# Fitting a nanobody to a mixed charged and hydrophobic site on a protein adenylyltransferase

This site on a protein adenylyltransferase poses two chemical problems at once. Exposed leucine and phenylalanine side chains form a greasy patch, and beside it acidic residues are interspersed with arginines. A binder has to cover the first region while paying for any water it strips from the second, where a charge that attracts one residue may repel its neighbor.

Target sequence: MARIYVDKESIAAFCHKHHIRRLSLFGSVLREDFAPDSDIDVLADFEPGHFPGLFGISRMERELSAILEGRRIDLRTAEDLSRYFRDDVLKEAEVQYAQG

Starting nanobody (VHH) sequence: QVQLQESGGGLVQAGGSLRLSCTTSGFTSSSYTNSWFRQAPGEEREFVGAIGRYGGLTGYADSVEGRFTISRDNAKNTFYLQMNSLKTEDTAVYYCARLGPRSFWPIEPEEYDVWGQGTQVTVSS

Modelled complex:
Amino acid sequence: MARIYVDKESIAAFCHKHHIRRLSLFGSVLREDFAPDSDIDVLADFEPGHFPGLFGISRMERELSAILEGRRIDLRTAEDLSRYFRDDVLKEAEVQYAQG
Amino acid sequence: QVQLQESGGGLVQAGGSLRLSCTTSGFTSSSYTNSWFRQAPGEEREFVGAIGRYGGLTGYADSVEGRFTISRDNAKNTFYLQMNSLKTEDTAVYYCARLGPRSFWPIEPEEYDVWGQGTQVTVSS
């Protein structure tokens, strides 16, 4: 259970705007060691052909920060996760938005 | 103690190549966006390119895209700027830098919290 308020309508609008099929939270935001200065780890699955470049990721992190209480955002994709940790992250992740 | 140190600058003929290195210490380089900037005499510091966190996405200024490549070697705590097809207008002091932990705008030099000392690159015709 995420330890931060998530406005589902704002997250859905963000995902539609940026062609994201699935957006999840993972890491400390789901655990009791979540602190006022903790980053928010976000996992995004993008529509094919809509993968952002570095500048796009940076813009999305700023937009998500505004939605998520001004926290610093660490936006990741499945390709960014090491194969060693990927399965663990996917099992623990809490979905905030999914298409269909 | 966070530090960045450039190396590899020098004199090179137009059309040539040069590789700059930035050795980092005191932080996990892959957890930050790291960038190269340059400054020619009488000009403002100009963004050259950046390498992002984790997966290592890169982005470049239009003036260098296709000619310059940034890469990172996590085992050596070093990131690189490979400069190919050099032009005389590439002559500048090159700086490596780390984007601040609360910053989202990699092209703005004021968003960077740690800078190297700079290394001179001179491209002769």

All structures and changes in binding here come from computation, not experiment. Residues are numbered sequentially along each chain, without an antibody numbering scheme. Substitutions are always in the binder, and each step is compared with the baseline, the best design up to that point.

## Step 1: Pro101Leu and Phe104Tyr

Both positions are in CDR3. The backbone of Pro101 hydrogen-bonds to target Arg72, while Phe104 lies against the target helix at Glu61, Arg62 and Ser65.

The variant is a better predicted binder and becomes the baseline. Leu101 finds no lasting partner, but Tyr104 contacts target Glu61, Arg62 and Arg72 and hydrogen-bonds to the backbone of target Ile73. Its own backbone bonds to target Arg62, and binder Arg102 now rests on target Arg72. The added hydroxyl is a plausible source of the gain, although the two substitutions are not separated.

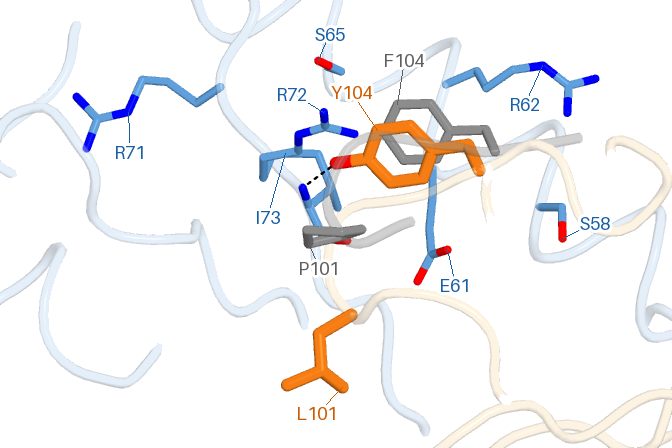
Phe104Tyr and Pro101Leu near target Glu61, Arg62, Arg72 and Ile73, with old side chains gray, new ones orange and target residues blue. Throughout, dashed lines are the polar contacts of just the one model drawn; only those that persist from model to model count as bonds in the text.

## Step 2: Arg53Ser

Arg53, in CDR2, forms salt bridges with target Glu61 on the helix and Asp74 on a strand.

Serine is predicted to destabilize the complex severely, so arginine stays. The variant has no reliable binding pose. Serine is short and neutral, and the likely cost is the loss of a positive charge that can reach both carboxylates.

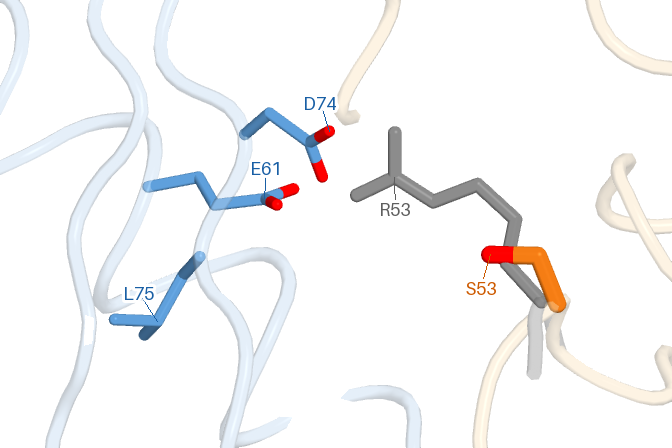
Arg53Ser overlaid on the baseline pose, with target Glu61, Asp74 and Leu75.

## Step 3: Tyr54Lys and Arg102Tyr

Tyr54 in CDR2 hydrogen-bonds to target Asp74 and leans on target Arg76 and Asp80. Arg102 in CDR3 forms a salt bridge with target Asp39 and bonds to the backbone of target Asp37. It also lies against target Arg72, despite their like charges, and bonds to it through its backbone.

This pair ranks far lower and is dropped. The variant cannot be placed with confidence. Lysine might suit the nearby aspartates, but it removes a ring and brings positive charge toward target Arg76. Losing the Arg102 salt bridge could also contribute.

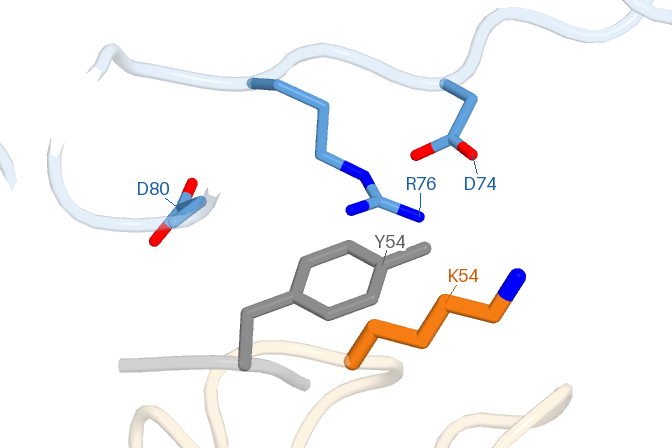
Tyr54Lys beside target Asp74, Arg76 and Asp80.

## Step 4: Leu101Tyr

Leu101, in CDR3, has no consistent contact with the target.

With tyrosine there, the modelled interface improves, and the substitution joins the baseline. Tyr101 packs against target Asp39 and Arg72, hydrogen-bonds to the aspartate, and restores the backbone bond to the arginine. Since it is the only change, it earns the credit. Tyrosine probably fits because it offers a flat face to the arginine and a hydroxyl to the carboxylate, and leucine has neither.

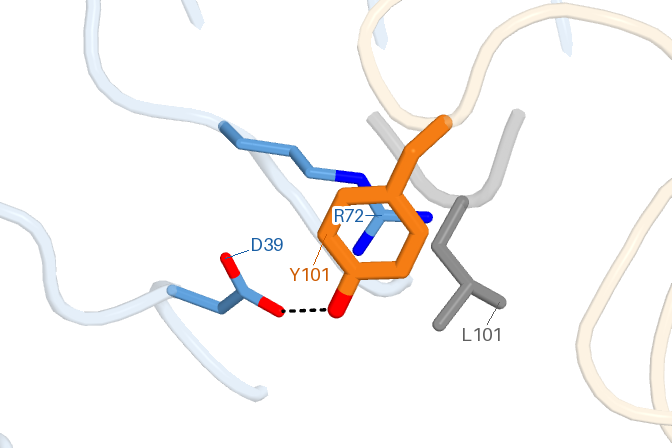
Leu101Tyr with target Asp39 and Arg72.

## Step 5: Arg53Val and Tyr101Asp

Arg53 bridges target Glu61 and Asp74, and Tyr101 engages target Asp39 and Arg72.

The result is expected to be a much weaker binder, leaving the baseline unchanged. No dependable pose emerges. Valine cannot form salt bridges, and aspartate would put negative charge near target Asp39, so either could be harmful.

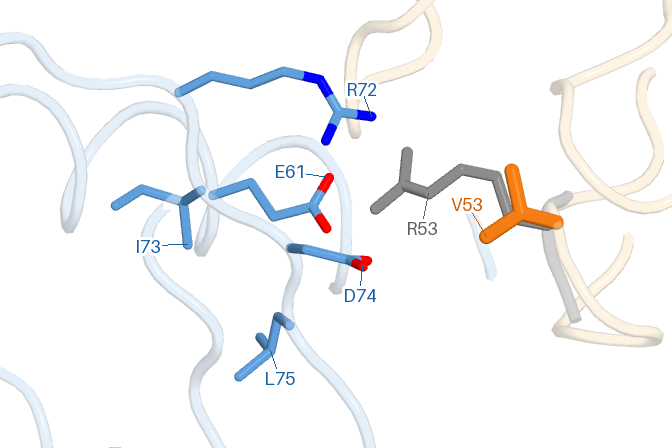
Arg53Val on the baseline pose, near target Glu61, Arg72 and Asp74.

## Step 6: Ile51Tyr and Arg53Gln

In CDR2, Ile51 only grazes target Leu54, while Arg53 pairs with the two target acids.

The variant is a far poorer predicted binder and is set aside. Its placement is uncertain. Glutamine can donate hydrogen bonds but has no charge, which fits a need for a cation at binder position 53. The bulkier Tyr51 may carry its own penalty.

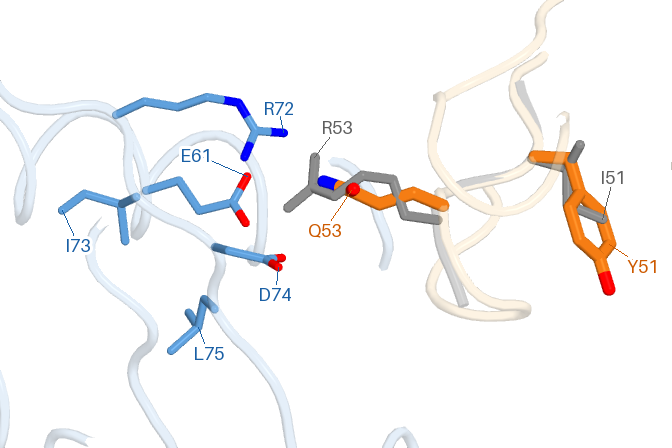
Arg53Gln and Ile51Tyr superposed on the baseline pose, with target Glu61, Arg72 and Asp74.

## Step 7: Gly52Ile and Tyr54Gln

Gly52 in CDR2 makes marginal contact with target Leu54. Tyr54 hydrogen-bonds to target Asp74 and lies across that residue and target Arg76.

The modelled interface deteriorates sharply, and neither change is kept. Without a trustworthy pose, the reasons are tentative: isoleucine may crowd the loop where glycine needs no room, and glutamine lacks tyrosine's broad packing surface.

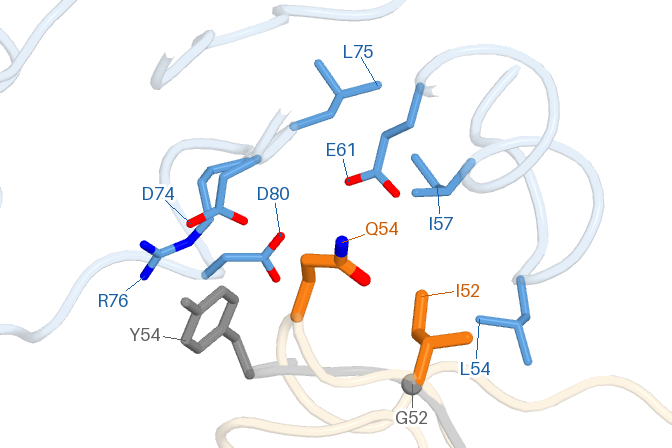
Tyr54Gln and Gly52Ile on the baseline pose, with target Leu54, Asp74, Arg76 and Asp80.

## Step 8: Ala50Leu and Tyr54Asn

Ala50, at the start of CDR2, just brushes target Leu54. Tyr54 sits on target Asp74 and Arg76.

Together these rank far below the baseline, which stands. The variant settles into no clear pose. Asparagine may be too short to replace tyrosine's contacts, and leucine may not fit in alanine's space.

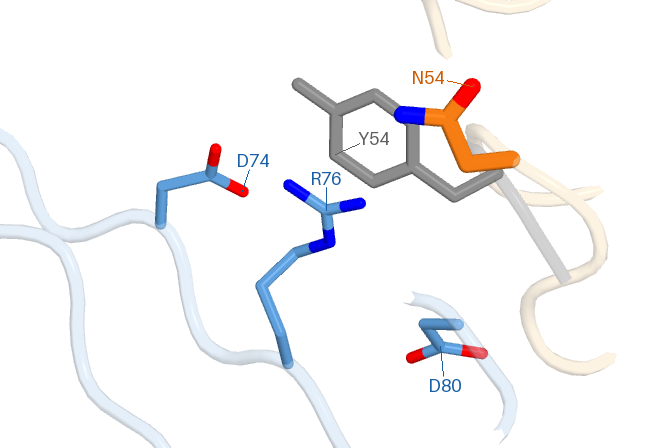
Tyr54Asn overlaid on the baseline pose, beside target Asp74, Arg76 and Asp80.

## Step 9: Thr58Met and Tyr104Arg

Thr58 in CDR2 lightly touches target Leu54. Tyr104 links the target helix, at Glu61 and Arg62, to the backbone of target Ile73.

The pair is predicted to destabilize the complex greatly and is discarded. New contacts cannot be assigned reliably. Arginine could pair with target Glu61, but it would also approach target Arg62 and Arg72, so repulsion is plausible. The methionine's share is unknown.

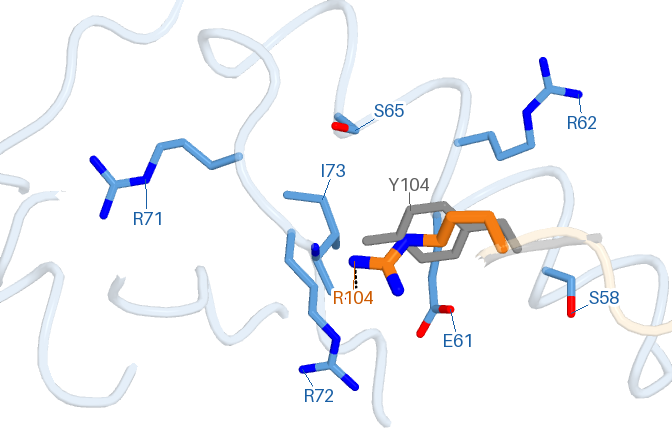
Tyr104Arg among target Glu61, Arg62, Arg72 and Ile73.

## Step 10: Arg53Ser and Pro106Leu

Arg53 holds target Glu61 and Asp74, and Pro106 in CDR3 rests on target Phe55 and Ser58.

A much weaker binder is expected, so the baseline stays. There is no convincing pose. Arg53Ser causes a large drop by itself in step 2, so this result says little about Leu106.

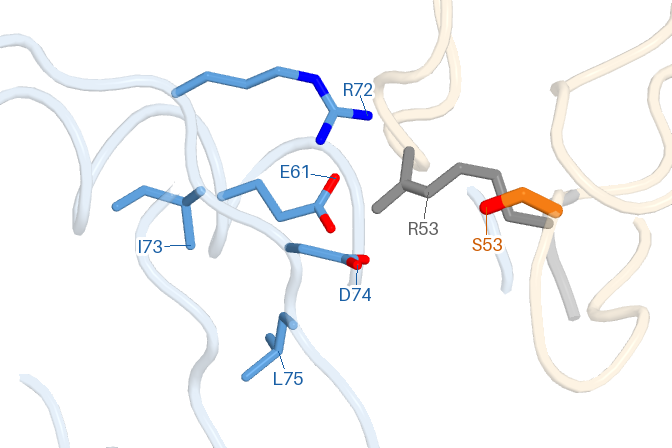
Arg53Ser superposed on the baseline pose, near target Glu61, Arg72 and Asp74.

## Step 11: Tyr54Asp and Ile107Trp

Tyr54 bonds to target Asp74 and contacts target Arg76, while Ile107 in CDR3 sits against target Phe55.

This variant ranks much lower and is not carried forward. Its binding mode is unresolved. Aspartate would face an acidic partner, and tryptophan may be too large for isoleucine's place.

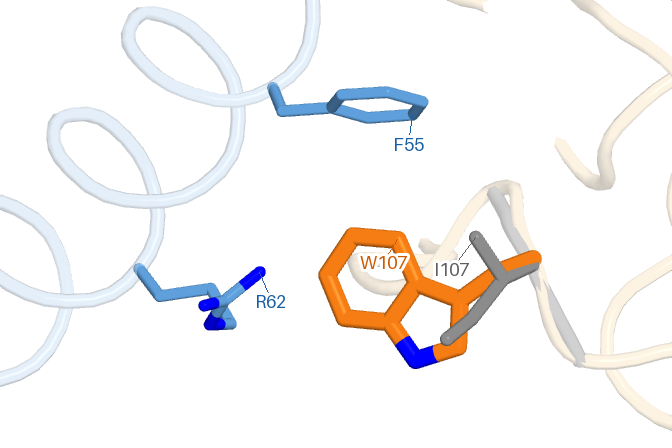
Ile107Trp on the baseline pose, with target Phe55 and Arg62.

## Step 12: Leu57Ile and Thr58Val

In CDR2, Leu57 packs against target Leu54, which binder Thr58 scarcely reaches.

The outcome is a far poorer predicted binder, and both original residues stay. No credible pose is available, and the contacts do not explain so large a loss from such conservative changes. Branching closer to the backbone at position 57, or losing the hydroxyl at 58, might disturb the binder's loop.

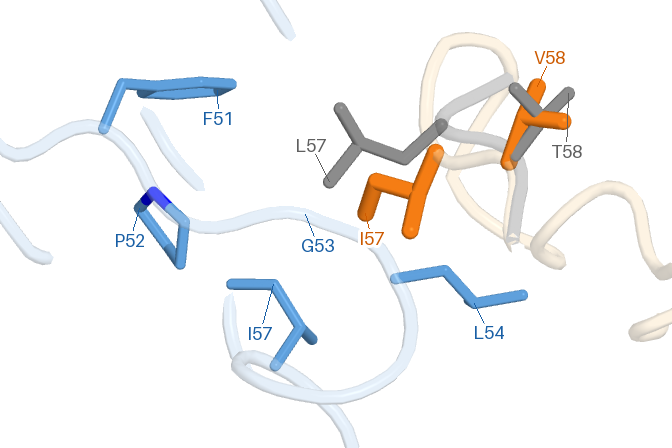
Leu57Ile and Thr58Val overlaid on the baseline pose, near target Gly53, Leu54 and Ile57.

## Step 13: Gly55Tyr and Gly59Met

Both CDR2 glycines make only glancing contact, Gly55 with target Asp80 and Gly59 with target Leu54 and Phe55.

The modelled interface deteriorates badly, and the pair is rejected. The variant has no well-defined placement. These glycines may permit a close approach or a backbone shape that larger residues obstruct.

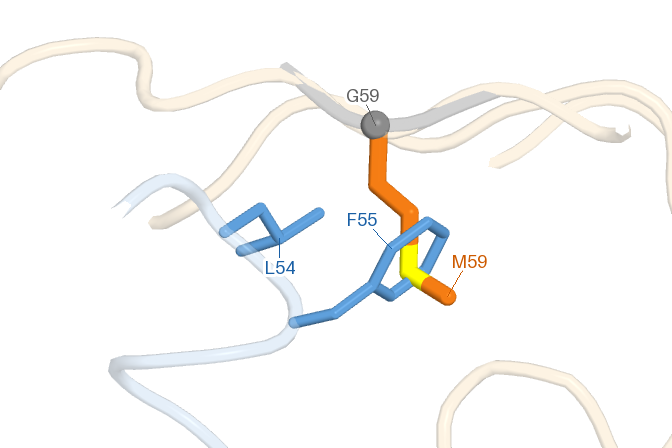
Gly59Met on the baseline pose, beside target Leu54 and Phe55.

## Step 14: Gly55Tyr and Arg102Tyr

Gly55 skims target Asp80, and in the current baseline Arg102 lies against target Arg72.

The variant is expected to be a weaker binder and is not kept, though the drop is smaller than in step 13. Tyr55 packs against target Glu79 and Asp80, and Tyr102 keeps the contact with target Arg72, but binder Tyr101 loses its packing on target Asp39. The added surface apparently fails to repay that loss or some strain in the loops. The comparison also suggests that Met59 contributes to the drop in step 13.

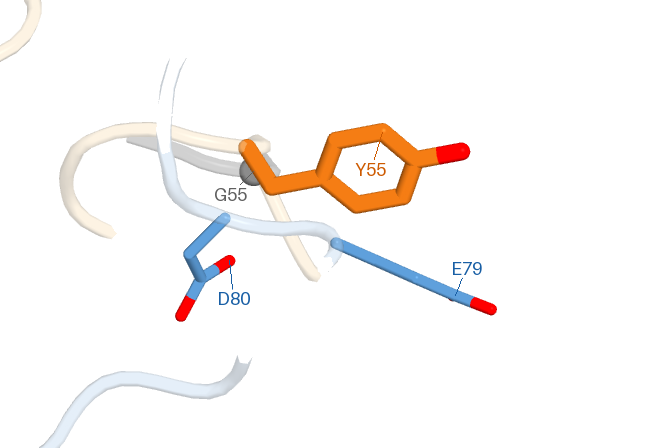
Gly55Tyr with target Glu79 and Asp80.

## Step 15: Arg53His and Tyr104Leu

Arg53 pairs with target Glu61 and Asp74. Tyr104 covers target Glu61 and Arg62 and bonds to the backbone of target Ile73.

These substitutions are predicted to destabilize the complex strongly, so the baseline holds. The pose is too uncertain to read. Histidine is shorter than arginine and mostly neutral, and leucine's side chain cannot hydrogen-bond, so both probably give up polar contacts.

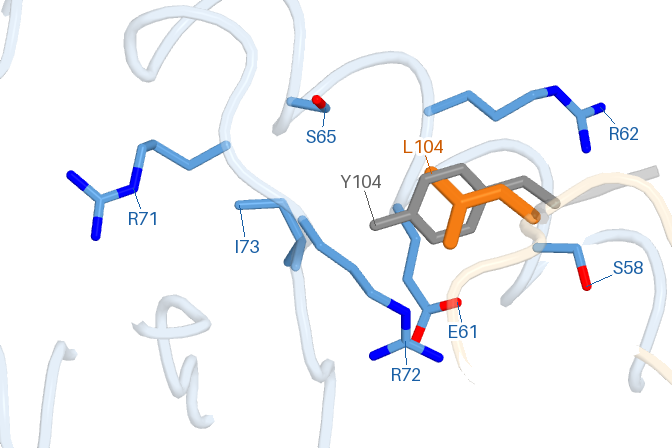
Tyr104Leu near target Glu61, Arg62 and Ile73.

## Step 16: Tyr101Glu and Tyr104Phe

Tyr101 contacts target Asp39 and Arg72, while Tyr104 spans the target's Glu61, Arg62 and Ile73.

The variant ranks far lower, and both tyrosines stay. Glu101 gains a salt bridge with target Arg72 but loses target Asp39. Phe104 still lies on the helix without bonding to target Ile73, whose backbone now bonds to binder Arg53. A new salt bridge therefore does not guarantee a predicted gain. The cost may come from putting an acid near target Asp39, from losing the tyrosine hydrogen bonds, or both.

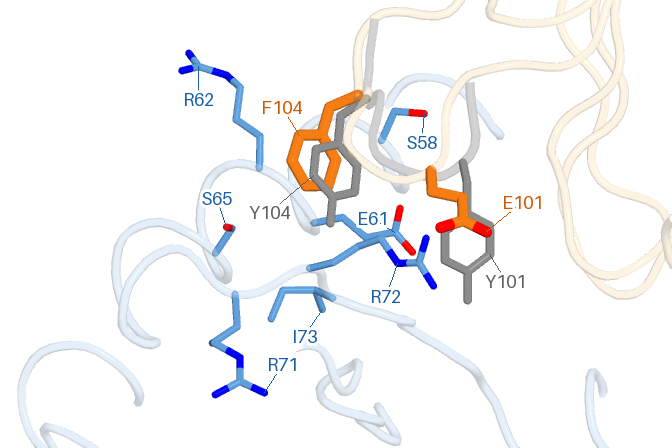
Tyr104Phe and Tyr101Glu with target Glu61, Arg62, Ser65, Arg72 and Ile73.

## Step 17: Pro106Leu and Ile107Met

In CDR3, Pro106 touches target Phe55 and Ser58, and Ile107 also meets target Phe55.

This pair is predicted to stabilize the complex and becomes the baseline. Leu106 gives up target Ser58 and covers both target Leu54 and Phe55, while Met107 stays on the phenylalanine. Fuller coverage of the hydrophobic patch is the likely reason, perhaps helped by methionine's flexibility, but neither substitution is tested alone.

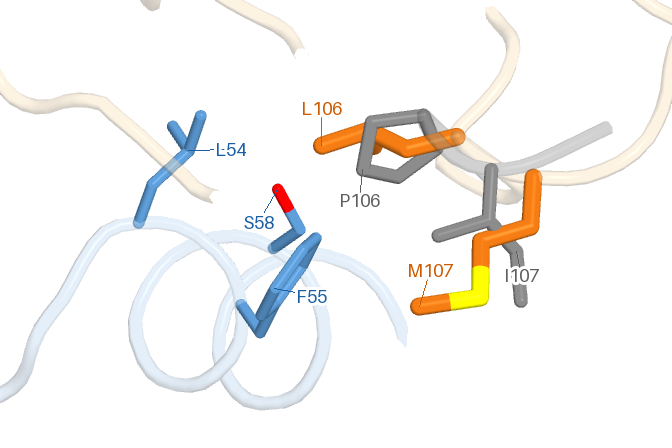
Pro106Leu and Ile107Met beside target Leu54, Phe55 and Ser58.

## Step 18: Gly59Thr and Tyr101Asp

Gly59 sits at the fringe of target Leu54 and Phe55. Tyr101 packs against and hydrogen-bonds to target Asp39 and Arg72.

The variant is a much poorer predicted binder and is dropped. It yields no reliable pose. An acid at binder position 101 again accompanies a large loss, consistent with repulsion from target Asp39, though threonine may also crowd the hydrophobic patch.

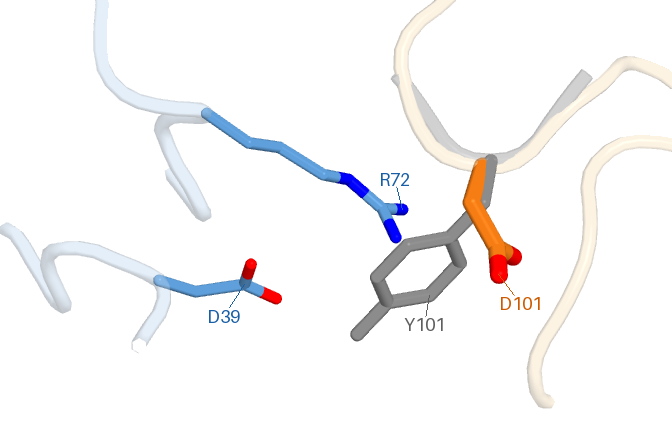
Tyr101Asp with target Asp39 and Arg72.

## The best design and what this target wants

The best design is the baseline from step 17. It differs from the start by Pro101Tyr, Phe104Tyr, Pro106Leu and Ile107Met. It is a far better predicted binder than the start, with moderate confidence in its modelled interface.

Final sequence: QVQLQESGGGLVQAGGSLRLSCTTSGFTSSSYTNSWFRQAPGEEREFVGAIGRYGGLTGYADSVEGRFTISRDNAKNTFYLQMNSLKTEDTAVYYCARLGYRSYWLMEPEEYDVWGQGTQVTVSS

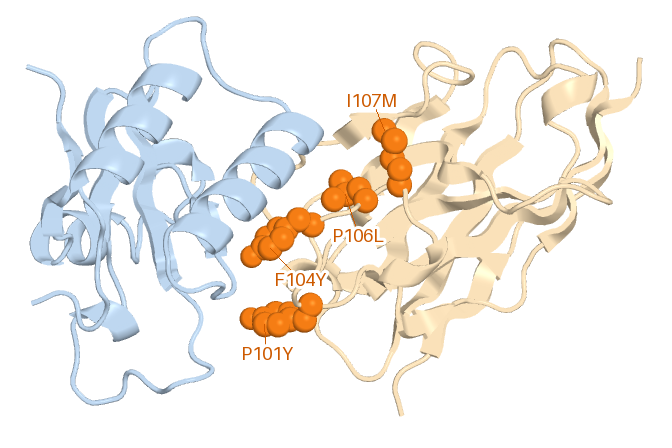
The whole final complex, with the target pale blue, the binder pale orange and the side chains that differ from the start as orange spheres.

On the charged part of the site, the predictions favor one long cation and several tyrosines. Binder Arg53 spans target Glu61 and Asp74, and binder Tyr101 serves both target Asp39 and Arg72. Single substitutions support both choices. Binder Tyr104 lies on the helix while bonding to the backbone of target Ile73, and binder Tyr54 meets target Asp74, Arg76 and Asp80. A ring with a hydroxyl appears to suit these two positions as well, although that evidence comes from paired changes.

Over target Leu54 and Phe55, the predictions favor nonpolar side chains: binder Leu106 and Met107, alongside Leu57 and the framework's Phe47. Binder Trp105 on target Arg62 and binder Arg102 at the backbone of target Asp37 complete the interface. Binder Phe47 and Trp105 are never varied, so their importance is untested.

The predictions argue against replacing the binder's Arg53, removing the rings at its positions 54 and 104, or putting an acid at 101. They also favor leaving the rest of CDR2 alone, including its alanine and glycines, since every variant that alters this loop ranks lower.